# Refining a minibinder against a SnoaL-like protein

The starting design was a helical minibinder of 92 residues, and its target was a SnoaL-like domain-containing protein, possibly represented here by just one domain. Every structure, and every gain, loss or lack of effect described below, was computed rather than measured.

Target sequence: MTHLVERLAAAMNAHDLDGAAALFAPGYESRQPAHPARDFSGRAQMRANWEAMFAGVPDFRAELLGSVVDGDTVWSEWHWTGRRTDGEPFEVRGVALFQVRDEQVVGARLYLEDVEREGADIDESVRRLSGQAPARSHATEGGQAGPAATG

Starting binder sequence: GYEEIAELAEQLIEELKKFGLYGEPVSILEEIRELGEKGEYSNELLYKAIIYIYSKIRFELSPEKRKEARKKLGELLNRLDEAIEEVEKANS

The two are predicted to dock like this:
């Protein structure tokens, strides 16, 4: 089971869509619980998403930071980097939980976020999350999780 | 089997036309249909069709129409992917 995420990382770093897609079942289900509008069904959509990502981030790299097996689920931690064709840095960190059946990924829950090196500090973040805002704050750039959660 | 591959390719062509999506994906799906009628398949053509279809959805449709197109075309594409995989496994 950990071989699947290691093979996935290798395929992502080679920009090998065929190798990556071969690890997934045709009926693959992608879920992003923190961003449910990004949920999708089907290996076809997954392939198209990754084609777009490699085109938009030509030097895309994926680092698999670690993984553990829990039953039929592989928990994996990722660090993705590159530079978008518009010149902006691309950097994502997070966790992907892959459900495996018959040595293929049949589903995933993805918890991936853009890395923000500038923005709200911890006190501002806690204030916003708890709804206890002071009268003044300096607006952060409108960082949102990008299209990084494609697989 | 191969008849299902040809049927799904034809259904995809019909759905694409309903969304006003023409050009390369229609031509590629016609080739896939013809292969299925001959008892043949091609992963390369399937992958090309997928890429072109989703690109057209992304760049040519309004946000409202994109959601419906992803559902309808996506369901047919997933079934075509499964059908090709099944005949591929049967031939291995």
């Amino acid at each position: 089971m950990t071989h699947l995420v290691e093979r996935l990382a290798a395929a992502m770093n080679a920009h090998d869509l065929d190798g990556a897609a071969a690890l997934f079942a045709p009926g693959y289900e992608s879920r992003q619980p923190a961003h449910p509008a990004r949920d999708f069904s089907g290996r076809a959509q997954m392939r198209a998403n990754w084609e777009a990502m490699f085109a938009g981030v030509p030097d895309f790299r994926a680092e698999l930071l670690g993984s553990v097996v829990d039953g039929d689920t592989v928990w994996s931690e990722w660090h993705w980097t590159g530079r978008r064709t518009d010149g902006e840095p691309f950097e994502v960190r997070g966790v992907a939980l892959f459900q495996v059946r018959d040595e293929q990924v049949v589903g995933a829950r993805l918890y991936l976020e853009d890395v923000e090196r500038e923005g709200a500090d911890i006190d501002e973040s806690v204030r916003r999350l708890s709804g206890q805002a002071p009268a003044r704050s300096h607006a952060t750039e409108g960082g949102q999780a990008g299209p990084a959660a494609t697989g | 089997g191969y008849e299902e591959i040809a049927e799904l390719a034809e259904q995809l062509i019909e759905e694409l036309k309903k969304f006003g999506l023409y050009g390369e994906p229609v031509s590629i799906l016609e080739e896939i249909r013809e292969l299925g009628e001959k008892g043949e398949y091609s992963n390369e053509l399937l992958y090309k069709a997928i890429i072109y279809i989703y690109s057209k959805i992304r760049f040519e449709l309004s946000p409202e129409k994109r959601k419906e197109a992803r559902k309808k075309l996506g369901e047919l594409l997933n079934r075509l992917d499964e059908a090709i995989e099944e005949v591929e496994k049967a031939n291995s």

The binder met the target with two helices. From helix 3, I50, I51 and Y54 lay against a helical stretch of the target at A44, Q45, A48 and E51, while binder Y47 leaned on target R47 and hydrogen-bonded to it. From helix 4, D81 and E85 formed salt bridges with target R43, and E82 rested on the target's loop residue P26. Binder N78 sat against target G42 and hydrogen-bonded to the backbone of target S41.

Each step made substitutions in the working design, meaning the best binder found up to that point.

## 1. L77M + E85Y

Applied to the starting binder, L77M + E85Y was predicted to be detrimental to binding. Both positions lie on helix 4. Methionine at 77 only grazed target A44, as leucine had. Tyrosine at 85 lay against target P26 and Q104 and hydrogen-bonded to the latter, but gave up the salt bridge to target R43. The charge pair may have been worth more than the new contacts, although the two substitutions were not separated. Neither was kept.

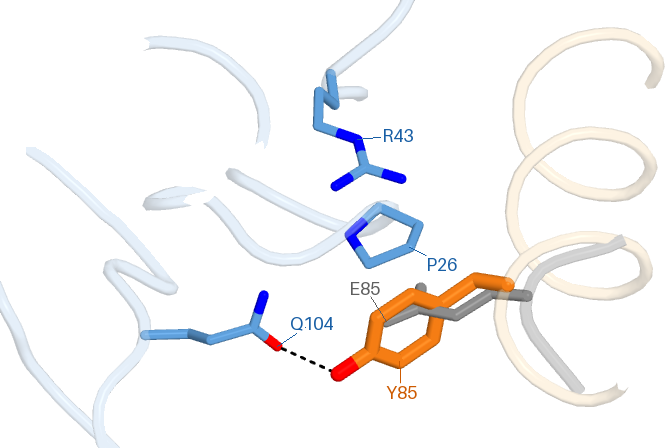
E85Y near target P26, R43 and Q104, with the old side chain in gray, the new one in orange and target residues in blue. Each close-up shows one of several predicted models, with close polar atoms joined by dashes; only those that persist from model to model count as bonds in the text.

## 2. Y54A

In comparison to the working design, the binder carrying Y54A showed a large loss of predicted affinity. The tyrosine on helix 3 had covered target A44, Q45 and A48, and with alanine there the binder could not be placed reliably. Small surface alanines leave room for a broad ring to lie close against a helix, and a lone methyl group probably could not fill that space. Y54 stayed.

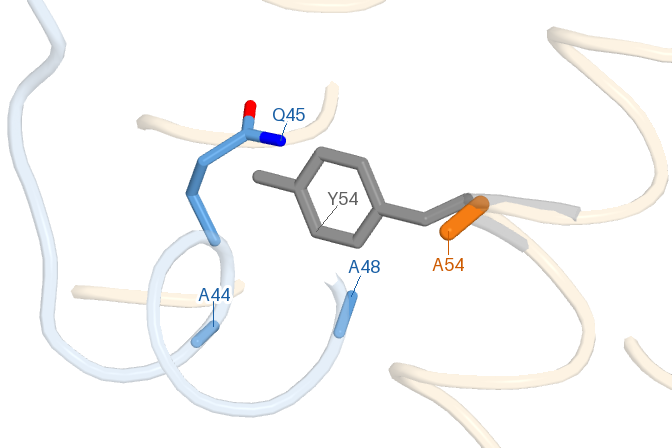
Y54A laid onto the earlier design's pose, with target A44, Q45 and A48.

## 3. S55K + E86K

The S55K + E86K variant was predicted to bind the target better. Neither serine 55 on helix 3 nor glutamate 86 on helix 4 had made a lasting contact. The new K55 just reached target E51, while K86 stayed out of contact. A positive charge near that glutamate is a plausible benefit, but the gain belongs to the pair. Both substitutions entered the working design.

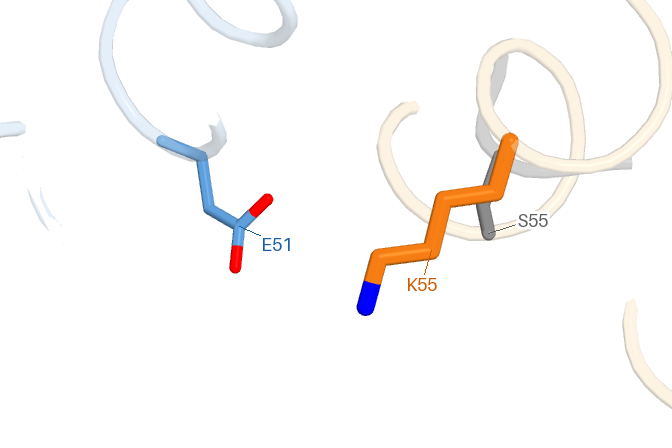
S55K beside target E51.

## 4. I50L + R70K

I50L + R70K was predicted to be strongly detrimental to binding. On helix 3, isoleucine 50 had rested against target A44 and R47, and leucine touched both as well as A48. On helix 4, lysine at 70 brushed target Q45 just as arginine had. The contacts do not explain the loss, and show that touching more residues need not mean a better fit. The pair was dropped.

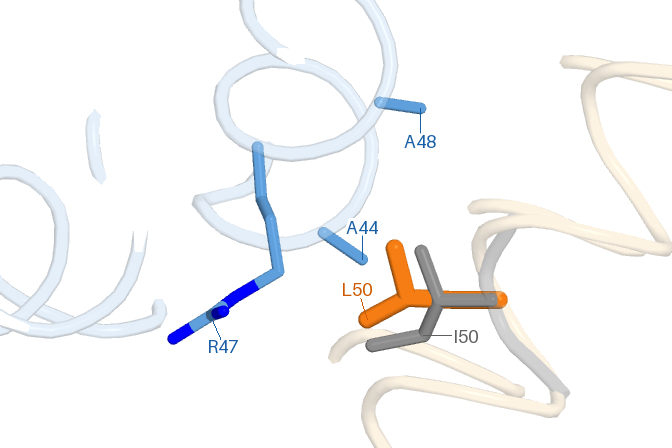
I50L with target A44, R47 and A48.

## 5. K65E

Against the working design, the binder carrying K65E showed essentially no change in computed affinity. Neither side chain at this helix 4 position held a contact with the target, which probably explains why even a charge reversal mattered so little. K65 was retained.

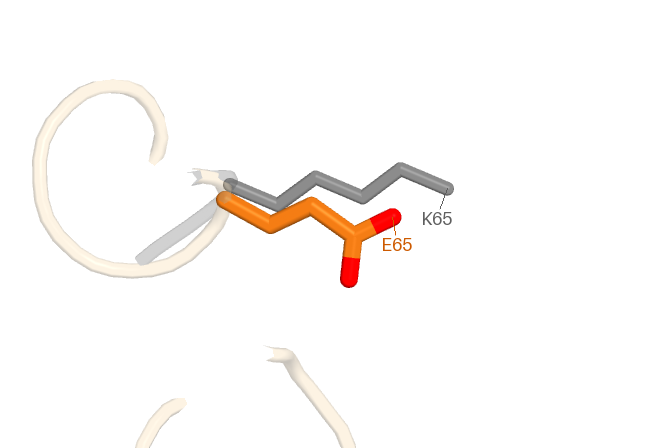
K65E, with no target residue close enough to be drawn.

## 6. Y54M + E85D

The Y54M + E85D variant was expected to bind far worse. Methionine at 54 still reached target Q45 and A48 but no longer A44. Aspartate at 85 kept the negative charge, yet with one less methylene it lay against target P26 and made no salt bridge to R43. Either change could have been responsible, and both were discarded.

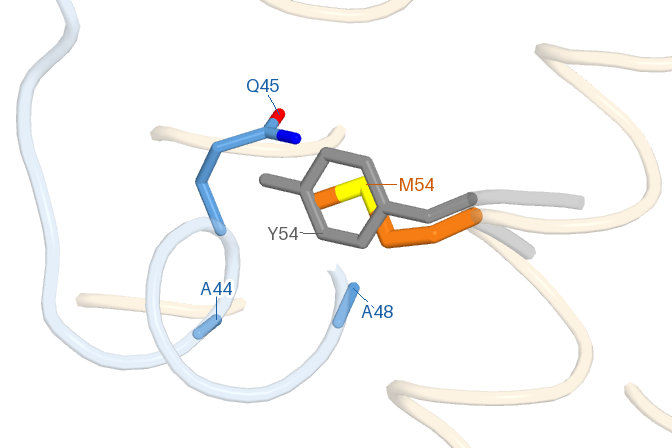
Y54M with target A44, Q45 and A48.

## 7. I51D + Y54F

Applied to the working design, I51D + Y54F was predicted to weaken binding. Phenylalanine at 54 preserved the tyrosine's contacts with target A44, Q45 and A48. Aspartate at 51, however, replaced an isoleucine lying against target A48 and E51 with a negative charge close to that glutamate. Repulsion is the likelier cause, though a cost from removing the tyrosine hydroxyl cannot be excluded. Neither substitution was kept.

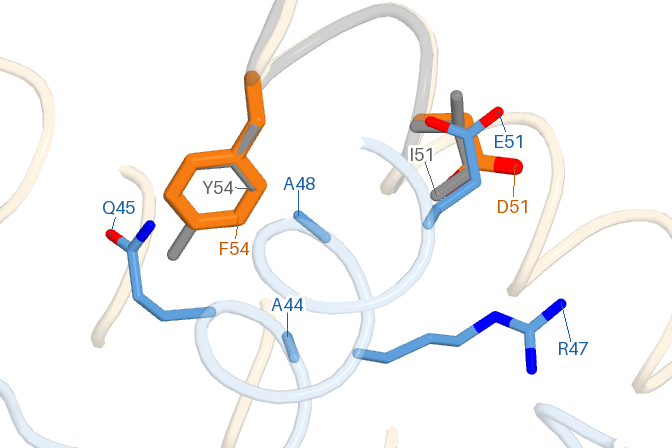
I51D + Y54F with target A44, Q45, R47, A48 and E51.

## 8. Y54Q

Compared with the working design, the binder carrying Y54Q showed a large drop in predicted affinity. The tyrosine's hold on target A44, Q45 and A48 gave way to an uncertain binding position. Glutamine is longer than alanine, but it is flexible and polar, so the two results suggest that this patch needs a broad, largely nonpolar face. Tyrosine remained.

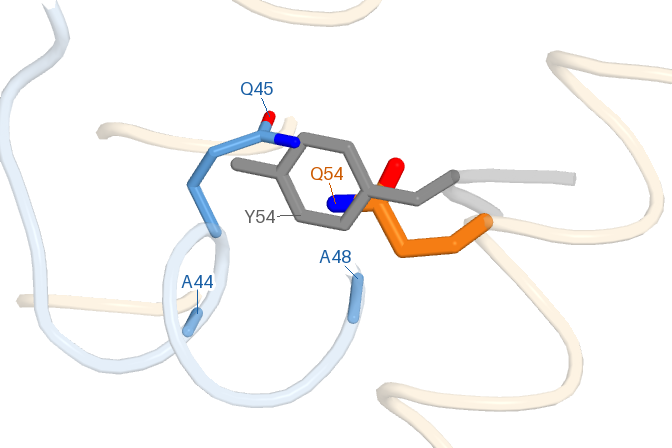
Y54Q with target A44, Q45 and A48.

## 9. E37K + Y47H

The E37K + Y47H variant was modelled as binding better. Position 37, on helix 2, had no lasting target contact with either side chain. On helix 3, the binder's Y47 had touched target D18 and R47 but hydrogen-bonded only to the arginine. Histidine stayed against the arginine and hydrogen-bonded to both. Its compact ring can donate and accept hydrogen bonds, which may suit neighboring acidic and basic residues, although Y47H was not tested alone. Both substitutions were carried forward.

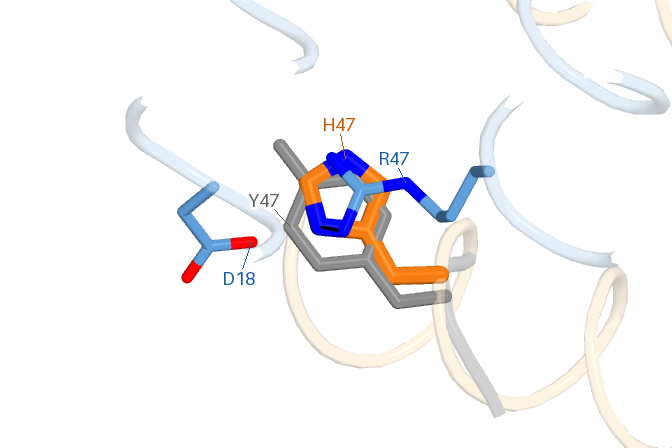
Y47H with target D18 and R47.

## 10. E85H

E85H was predicted to be detrimental to binding. Histidine kept the glutamate's contact with target P26 but lost the salt bridge to target R43, and elsewhere binder I51 slipped away from target A48. Tyrosine, aspartate and histidine at 85 had now each lost that bridge in a less favorable variant, suggesting that both charge and reach matter. E85 stayed.

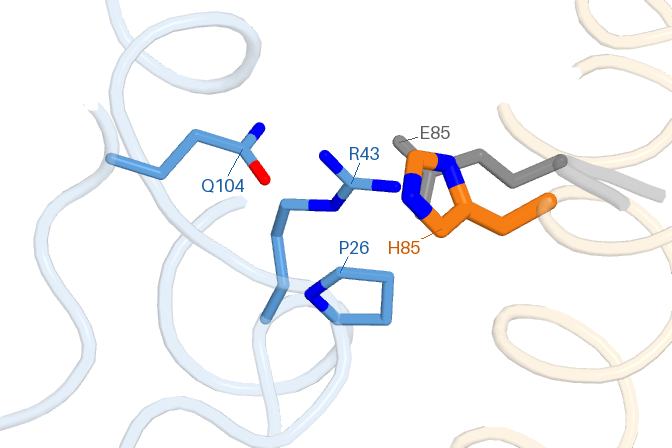
E85H with target P26, R43 and Q104.

## 11. I50F

Relative to the working design, the binder carrying I50F showed a loss of computed affinity. Phenylalanine remained against target A44 but lost the isoleucine's contact with target R47. Binder L77 gained contact with A44, while binder I51 parted from target R47 and A48. The bulky ring may have shifted how the helices met. Isoleucine was retained.

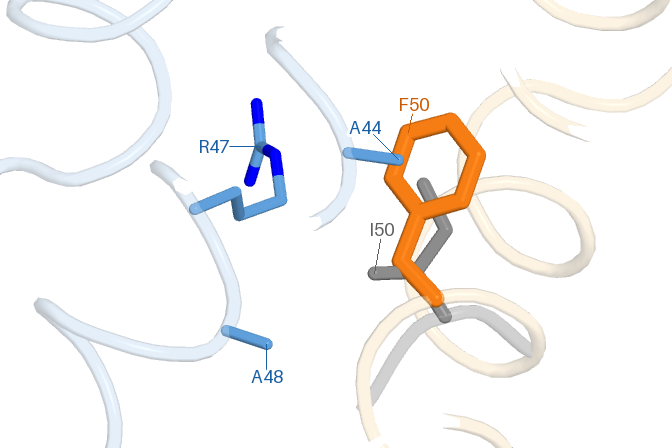
I50F with target A44, R47 and A48.

## 12. I51E

The I51E variant was predicted to bind worse. Isoleucine had rested against target R47, A48 and E51, whereas the binder's new glutamate lost that packing and sat close to the target's own E51. This echoed I51D without a second substitution, supporting the inference that an acid here trades useful packing for repulsion. It was not kept.

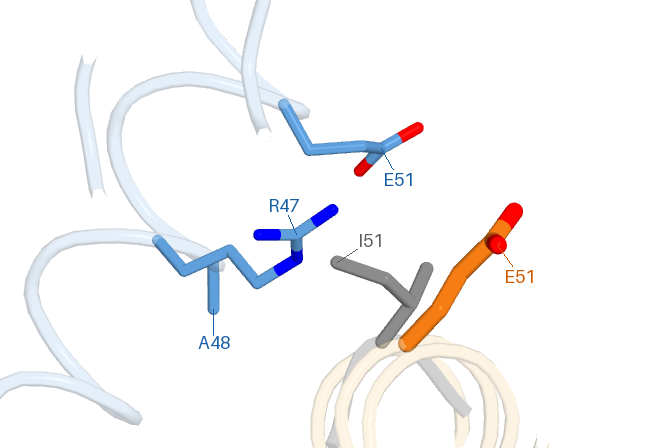
Binder I51E with target R47, A48 and E51.

## 13. I84F

Applied to the working design, I84F was predicted to be beneficial for binding. Neither residue at this helix 4 position made a persistent target contact, and binder I51 actually lost its contacts with target R47 and A48. The interface therefore does not explain the gain, and an effect on the binder's own packing is only a guess. F84 joined the working design.

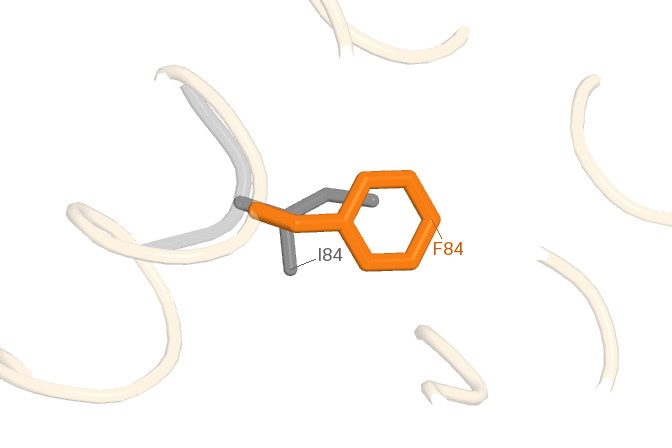
I84F, with no target residue near enough to be drawn.

## 14. H47Q + I51V

In comparison to the working design, the binder carrying H47Q + I51V showed a large loss of predicted affinity. Glutamine kept the histidine's packing and hydrogen bond with target R47 but lost the bond to target D18. Valine, though smaller than isoleucine, still lay against target E51. The missing bond is the visible suspect, but the smaller side chain could also have contributed. Both were discarded.

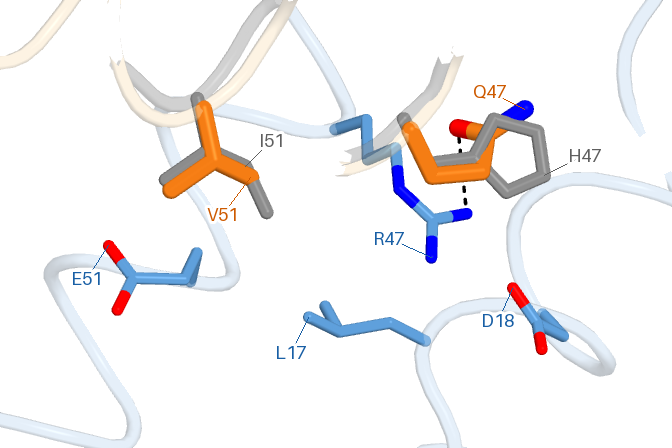
H47Q + I51V with target L17, D18, R47 and E51.

## 15. I50L + I51Q

The I50L + I51Q variant was expected to bind far worse. Leucine at 50 still met target A44, glutamine at 51 stayed against target E51 and added a hydrogen bond to it, and binder N78 gained contact with target G42. However, binder H47 lost its bond to target D18, and binder K55 lost the salt bridge it had by then formed with target E51. Those losses may have outweighed the gains. I50L had now appeared in two large predicted losses, though never alone. The pair was dropped.

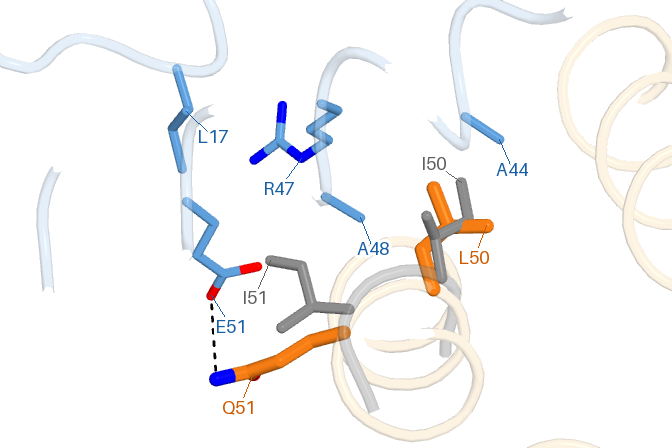
I50L + I51Q with target L17, A44, R47, A48 and E51.

## The resulting design

The best design came from step 13 and carried E37K + Y47H + S55K + I84F + E86K. It was predicted to bind far better than the starting binder, with a confidently modelled interface.

Final binder sequence: GYEEIAELAEQLIEELKKFGLYGEPVSILEEIRELGKKGEYSNELLHKAIIYIYKKIRFELSPEKRKEARKKLGELLNRLDEAFEKVEKANS

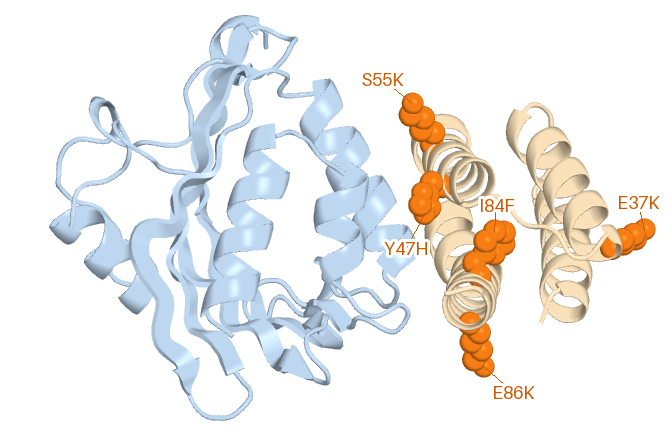
The whole final complex, with the target in pale blue, the binder in pale orange and side chains that differ from the start as orange spheres.

## What this target wants from a binder

On binder helix 3, the predictions favor a broad aromatic side chain at 54, with tyrosine covering target A44, Q45 and A48. They favor isoleucines at 50 and 51, against target A44 and E51 respectively. Flanking these, the best design had histidine at 47 linking target D18 and R47, and lysine at 55 pairing with target E51, though each arrived with a second substitution.

On helix 4, the predictions favor glutamate at 85, long enough to join D81 in pairing with target R43. Binder N78 bonded to the backbone of target S41 and binder E82 rested on target P26, but these two and D81 were never varied. Phenylalanine at 84 was favored for reasons the contacts did not reveal.

The predictions argue against small or flexible side chains at 54, phenylalanine and possibly leucine at 50, and acids at 51. They also disfavor giving up the bond to target D18 or the salt bridges to target R43 and E51, even in exchange for new contacts.